# Side-chain swaps in a minibinder against a WOR-3 cytoplasmic protein

The target is a cytoplasmic protein, or possibly one domain of it, from a candidate division WOR-3 bacterium. Its site consists of a long loop carrying both charged and hydrophobic side chains, together with neighboring helices and strands. All structures and binding outcomes described here are computed rather than measured.

Target sequence: MKKVALFTFNTDPVAFAHALLNAIEMRAKGWDAKVVIEGDSVKFVSLLRNETKPFADVWRRARDTGAIDCVCKACARKAGVEPAAIEQDLMLCSEMNGHPSMARFMEQGYEVVVV

Starting minibinder, 94 residues: GILDELKEAAQEIAEANNGGKDVPPVTKEMVESYIEYLASLSKEEKEKFLEERPNGFISQLLRRILEKAKDGVEKKAENPELGKKLRKILDALQ

Modelled complex:
Amino acid sequence: MKKVALFTFNTDPVAFAHALLNAIEMRAKGWDAKVVIEGDSVKFVSLLRNETKPFADVWRRARDTGAIDCVCKACARKAGVEPAAIEQDLMLCSEMNGHPSMARFMEQGYEVVVV
Amino acid sequence: GILDELKEAAQEIAEANNGGKDVPPVTKEMVESYIEYLASLSKEEKEKFLEERPNGFISQLLRRILEKAKDGVEKKAENPELGKKLRKILDALQ
């Protein structure tokens, strides 16, 4: 079984949506695929709550399939999106100085992909 | 303290919701943010979470806080600010 952790930093909405689409497909193939939302891409956690935005449906699918591992807590706090993340039942991660740890995923056997 | 107990509860909820698979380690800072969010909600908003998303993470954490309140554990908060927020969560539902 393949294990993939997709870390998103890219602020382009098309790039973000494709990270989500790939995670959804990987999980449909039975892979252990997770998305970790970091940097300025945390803005999409708030923006894509609006179902009229492009890719809002992809965001909802990613959430509903359990693909979202967590949202970087420090990044979300800085961007003011912590409430939006919590409201959507998304975990905040802060295990590495307020941020998610890529090393934790590597130690657990995940391939880390940065988008 | 109550923060440690809620950290353990949050970890258990996260693991259960992810089928027992690896989930982010829950930290005290994460729990504080969850408590801050819950304390910001009105009674109606808390009730809506419990009714519409009973198995969601935040609803389950709210129920764990309510369970611990029956034992008066909000009075054992590690600091006054945590105690105040916990009181706010509990008072809105009485």

In the starting model, the binder's second helix lies against target K73, R77 and the helical stretch from E82 to E87. Binder R53, F57 and I58 meet the loop near D89, while binder D22, P24 and P25 reach toward target K34, C70 and R104, respectively. Each trial is made from, and compared with, the best design so far, called the parent.

## 1. R53→M

The predicted outcome of R53→M is a large destabilization of the complex. In the parent, this binder loop arginine forms a salt bridge with target D89 and a hydrogen bond to the backbone of E87. Methionine is long and flexible too, but has neither the charge nor the donor groups, which probably explains why the variant cannot be placed reliably on the target. The parent stays.

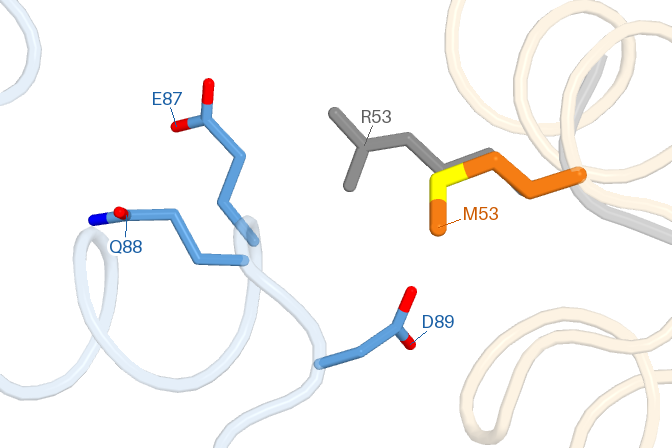
R53→M overlaid on the parent's pose near target E87, Q88 and D89, with the old side chain gray, the new one orange and target residues blue. The close-ups each come from a single predicted structure, whose polar contacts are dashed; the text follows the consensus of the predictions, so the two can differ.

## 2. M30→D

Following M30→D, the complex is predicted to be much less stable. Binder M30, in helix 2, rests against target L92. Aspartate shortens the side chain and brings a charge beside that leucine, a plausible cost in this parent, although the variant yields no dependable structure in which to check it. The swap is dropped.

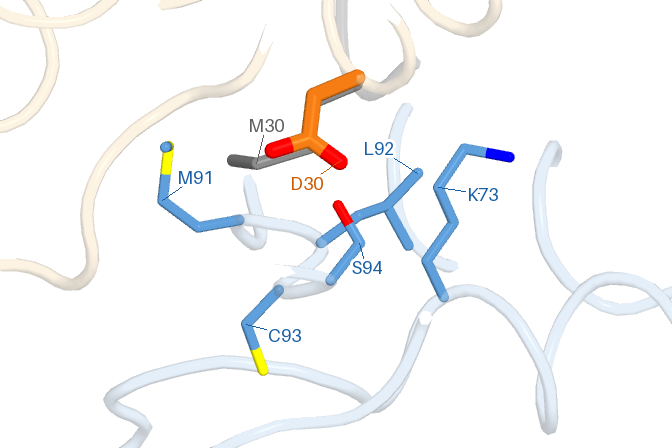
M30→D overlaid on the parent's pose, with target K73 and M91 through S94.

## 3. R53→L

With R53→L, the modelled association seems to deteriorate sharply, and no clear binding mode emerges. Leucine, like methionine, offers only a nonpolar surface to target D89 and the E87 backbone. Greasy side chains appear to be poor substitutes for arginine's polar bonds here, and R53 is retained.

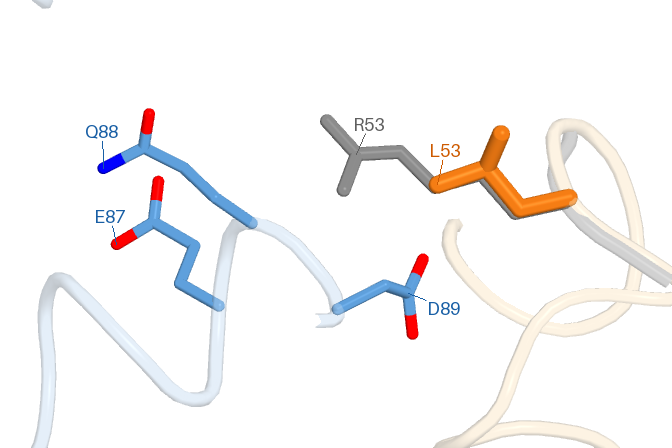
R53→L overlaid on the parent's pose beside target E87, Q88 and D89.

## 4. Y34→E

Y34→E is predicted to destabilize the complex severely. From helix 2, binder Y34 lays its ring against target I86 and L92 and hydrogen-bonds to the L92 backbone. Glutamate removes the ring and puts a carboxylate by hydrophobic side chains, a likely reason that the binder's placement becomes uncertain. The parent keeps its tyrosine.

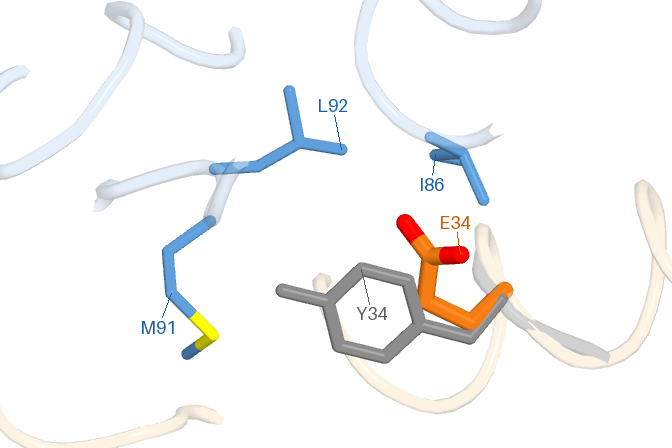
Y34→E overlaid on the parent's pose, with target I86, M91 and L92.

## 5. E29→R

Following E29→R, the computed complex is far less stable. Binder E29, in helix 2, lies against target K73. They form no salt bridge in the model, but their charges are complementary, and arginine would set positive against positive. That repulsion is an inference, since the variant has no trustworthy pose. It is discarded.

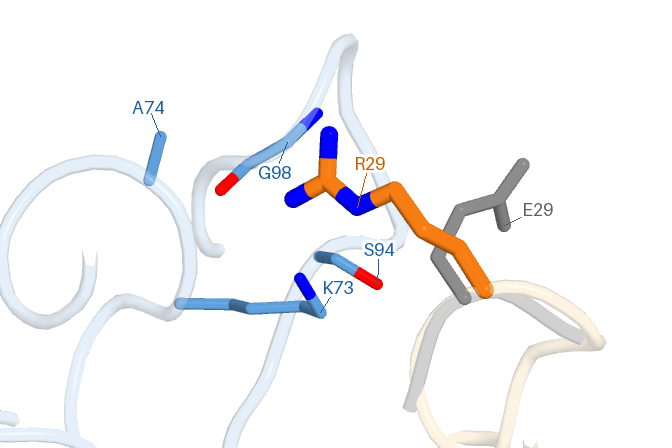
E29→R overlaid on the parent's pose near target K73, A74, S94 and G98.

## 6. E29→Y

With E29→Y, the predicted association seems to deteriorate. The tyrosine still touches target K73. Nearby, binder M30 gains contact with target M91, and the hydrogen bond from binder Y34 moves from the L92 backbone to that of L90. Removing the negative charge seems to cost less than reversing it, but E29 remains preferable and stays.

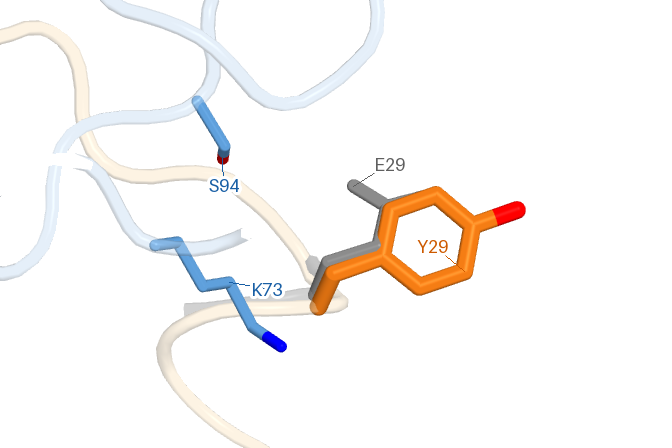
E29→Y beside target K73 and S94.

## 7. R53→Y

The expected outcome of R53→Y is a strongly destabilized complex, with no well-defined arrangement of the partners. Tyrosine can donate a hydrogen bond, yet it cannot replace the salt bridge to target D89. Together with methionine and leucine, it suggests that this binder position needs arginine's charge and reach. The parent is unchanged.

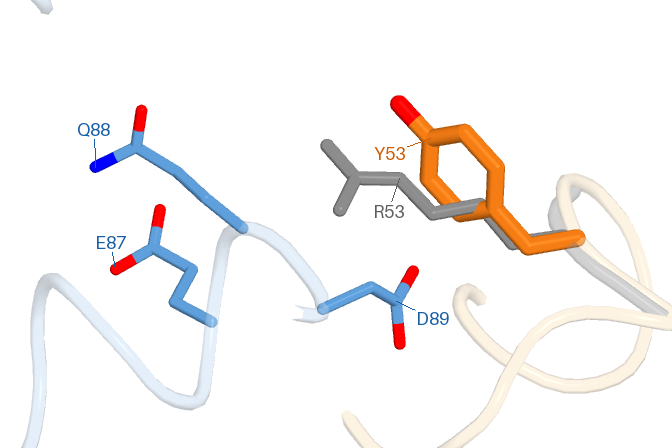
R53→Y overlaid on the parent's pose next to target E87, Q88 and D89.

## 8. E36→P

Following E36→P, the complex is predicted to be less stable. Binder E36 forms a salt bridge with target R77, though it also sits near the like-charged E82. Proline makes no lasting contact with the target. Binder S33 also loses its hydrogen bond to R77, and Y34 leaves L92 for the L90 backbone, while D22 gains target Y110 and M30 gains M91.

Proline lacks the backbone NH that a helix needs, so disturbance of helix 2 may matter as much as the lost salt bridge. The swap is not kept.

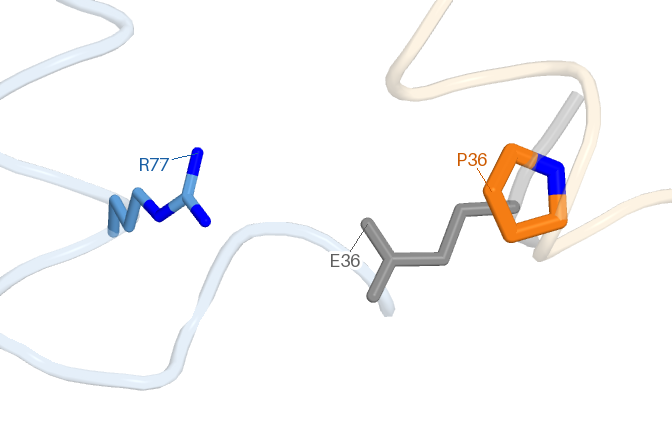
E36→P with target R77.

## 9. E29→H

With E29→H, the computed association seems to weaken. Histidine keeps the contact with target K73, binder P24 and M30 gain M91, and the Y34 hydrogen bond again shifts to L90. Since the mostly neutral histidine fares worse, as tyrosine does, merely touching K73 appears insufficient. The acidic E29 stays.

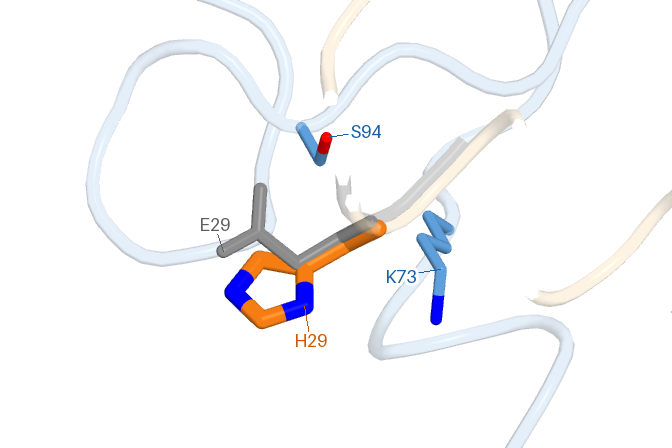
E29→H near target K73 and S94.

## 10. P25→W

P25→W destabilizes the complex in the prediction. The binder's loop proline sits against target E95 and R104, whereas tryptophan reaches D69, M91 and C93, ground partly occupied by binder P24. P24 in turn loses C70 and meets R104, binder D22 loses its backbone hydrogen bond to K34, and A14 loses M91. The added M30–M91 contact and Y34–L90 bond do not make up the difference. The large ring probably displaces a loop that proline holds in shape, and P25 is retained.

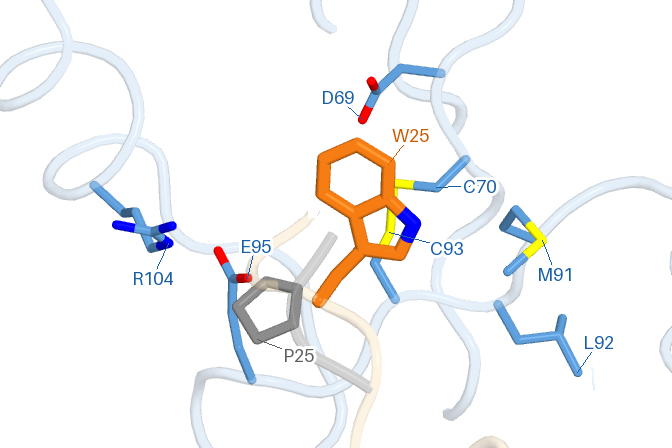
P25→W among target D69, C70, M91, C93, E95 and R104.

## 11. E36→D, L38→A and R53→G

Following E36→D, L38→A and R53→G together, the predicted complex is much less stable and its geometry is unresolved. The first swap shortens the binder's partner for target R77, the second trims a helix 2 residue with no persistent target contact, and the third removes the side chain that binds D89. Earlier trials make the loss of R53 the leading suspect, but the effects cannot be separated. None is carried forward.

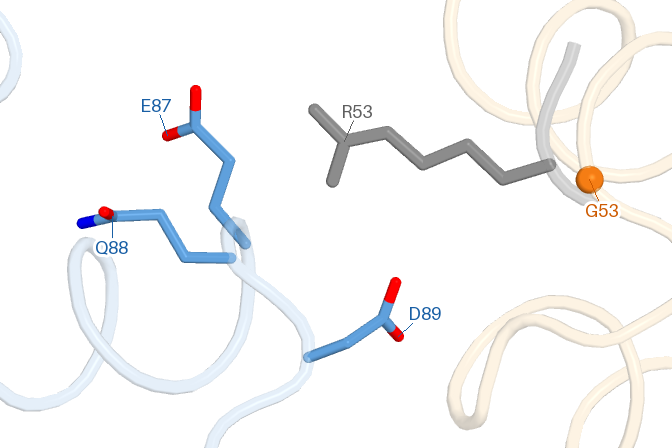
R53→G, from the combined variant, overlaid on the parent's pose with target E87, Q88 and D89.

## 12. V23→K

With V23→K, the modelled association seems to hold. This binder loop valine only grazes target R104, and lysine brushes I68, D69, M91 and R104 without engaging them firmly, so the position appears peripheral. Binder S33 loses its bond to R77, and the M30–M91 contact and Y34 shift to L90 recur. Because those changes also accompany an even result, they alone are unlikely to explain the earlier losses. The parent stays.

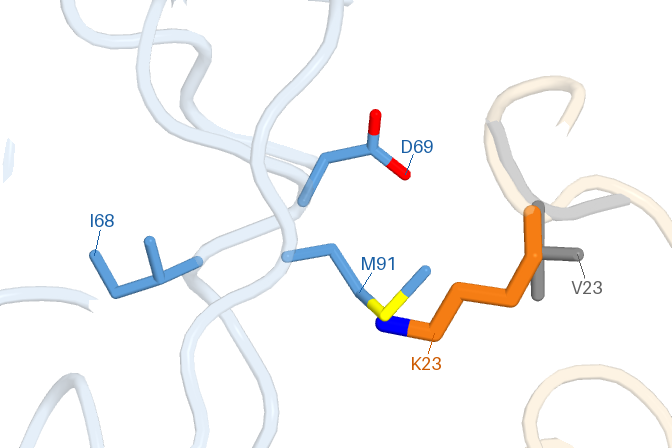
V23→K near target I68, D69 and M91.

## 13. F57→Y

The predicted outcome of F57→Y is a more stable complex. Binder F57, in helix 4, hydrogen-bonds through its backbone to target D89 and leans on M91. Tyrosine preserves both interactions and also lies against D89. Binder P24 and M30 gain M91, while Y34 gives up L92 and bonds to the L90 backbone.

The new hydroxyl makes no evident hydrogen bond to the target, so a closer fit around D89 and M91 is only a tentative explanation. This variant becomes the parent.

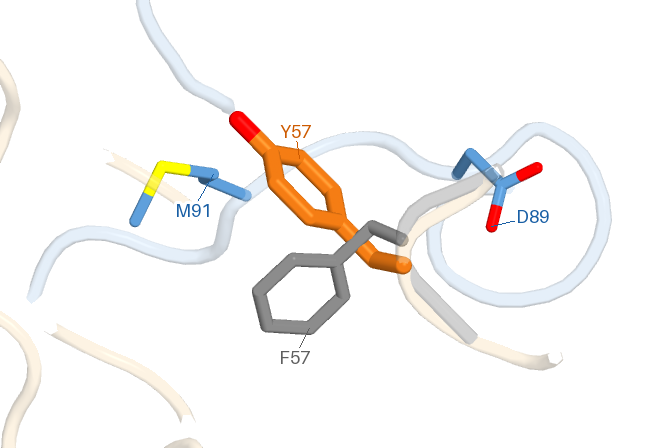
F57→Y with target D89 and M91.

## 14. M30→D

Following M30→D, now made alongside Y57, the complex is predicted to be more stable. Aspartate gives up methionine's contact with target M91, keeps L92 and adds a hydrogen bond to S94. Binder Y34 recovers its contact and backbone bond with L92 in place of L90, while Y57 no longer presses against D89.

A short polar side chain plausibly suits this spot, where hydrophobic L92 adjoins polar S94. Yet the same swap is strongly unfavorable in trial 2, whose parent differs only at position 57, and the contacts do not explain the reversal. D30 is carried forward.

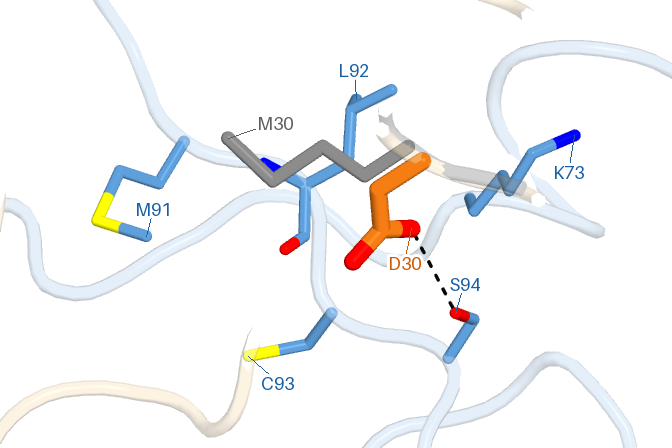
M30→D beside target K73 and M91 through S94.

## 15. E36→D, F49→R and Y57→F

With E36→D, F49→R and Y57→F, the predicted association seems to improve. Binder F49, in helix 3, merely rests on target E87, whereas arginine hydrogen-bonds to the E87 backbone and forms a salt bridge with D89. The shorter D36 loses both the salt bridge to R77 and the unfavorable approach to E82. The restored F57 keeps its backbone bond to D89 and lies against D89 and M91. Binder R53 now comes near target R63, a like charge.

The added arginine is chemically well matched to this acidic patch, but this trial cannot assign credit to any one swap. It does show that the design can do without the R77 salt bridge, and that D30 does not strictly require Y57. All three swaps enter the new parent.

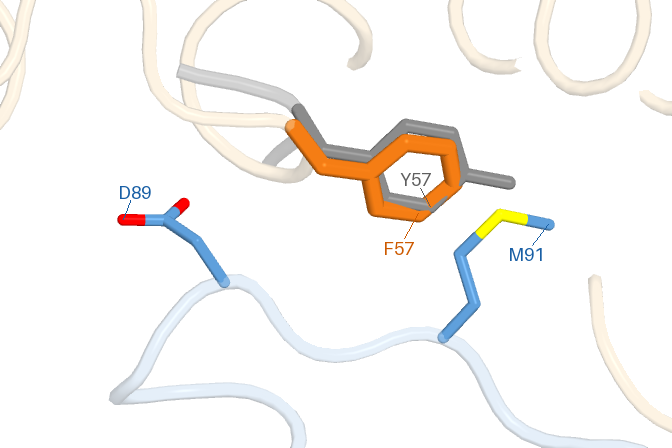
Y57→F, from the combined variant, with target D89 and M91.

## 16. D4→E

D4→E leaves the computed stability of the complex essentially unchanged. Neither side chain at this position in binder helix 1 makes a sustained contact with the target. A charge-preserving swap away from the interface would be expected to matter little, and the parent stays.

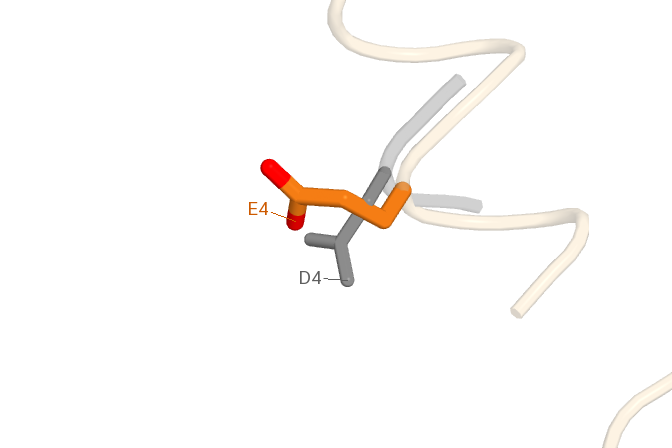
D4→E, with no target residue close enough to be drawn.

## 17. R49→M

Following R49→M, the modelled complex is less stable. Methionine loses the salt bridge to target D89 and the hydrogen bond to the E87 backbone, and finds no replacement. Binder F57 also eases off D89, and relief of the like-charge approach between binder R53 and target R63 does not compensate. This single swap supports a contribution from R49's polar bonds, though it does not measure arginine against the original phenylalanine. R49 stays.

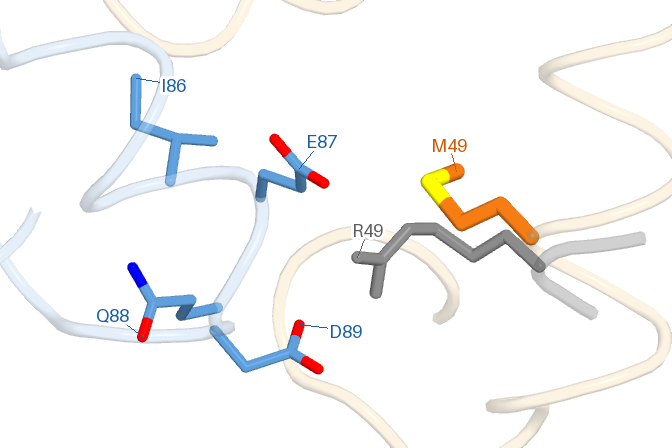
R49→M near target I86, E87, Q88 and D89.

## 18. Y37→R

With Y37→R, the predicted association seems to deteriorate greatly, leaving no credible bound pose. Binder Y37, in helix 2, covers target P83, I86 and E87. Arginine might seem a good partner for E87, but P83 and I86 present a nonpolar surface that a flat ring probably covers better. The parent keeps Y37.

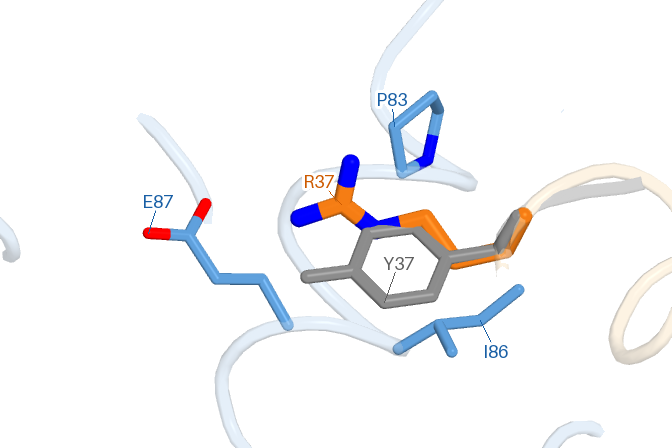
Y37→R overlaid on the parent's pose against target P83, I86 and E87.

## The resulting design

The best design is the one from trial 15. It differs from the start by M30→D, E36→D and F49→R, with position 57 back at phenylalanine. It is predicted to bind far better than the starting design, and its interface is modelled with confidence.

Final sequence: GILDELKEAAQEIAEANNGGKDVPPVTKEDVESYIDYLASLSKEEKEKRLEERPNGFISQLLRRILEKAKDGVEKKAENPELGKKLRKILDALQ

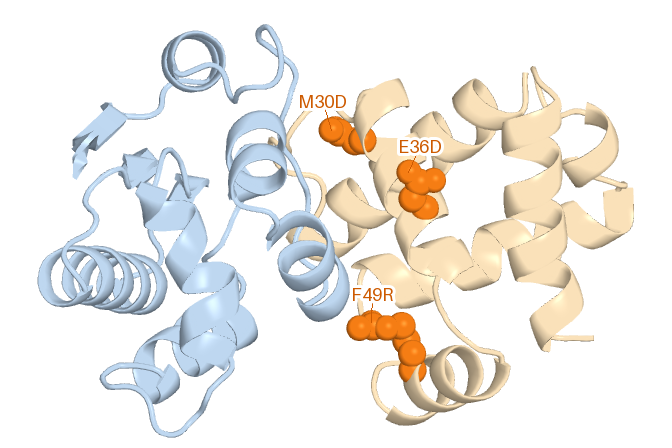
The whole final complex, with the target pale blue, the binder pale orange and side chains that differ from the start as orange spheres.

## What this target wants from a binder

The predictions favor positive, hydrogen-bonding side chains at target D89 and the E87 backbone, supplied by binder R49 and R53. Every uncharged replacement tried for either arginine is unfavorable. Binder F57 and I58 also hold D89 through their backbones, and either phenylalanine or tyrosine at 57 can cover target M91.

On the nonpolar surface formed by target P83, I86 and L92, the models favor the aromatic rings of binder Y34 and Y37. Glutamate is preferred at binder 29, beside target K73. Aspartate at 30 can bond to target S94, although its benefit depends on the rest of the design. The compact binder prolines P24 and P25 fit the surface around target C70, C93 and R104, while positions 4 and 23 tolerate the swaps tried.

The predictions argue against charged replacements for Y34 or Y37, a positive charge facing target K73, proline at binder 36 within helix 2, and a bulky ring at binder 25.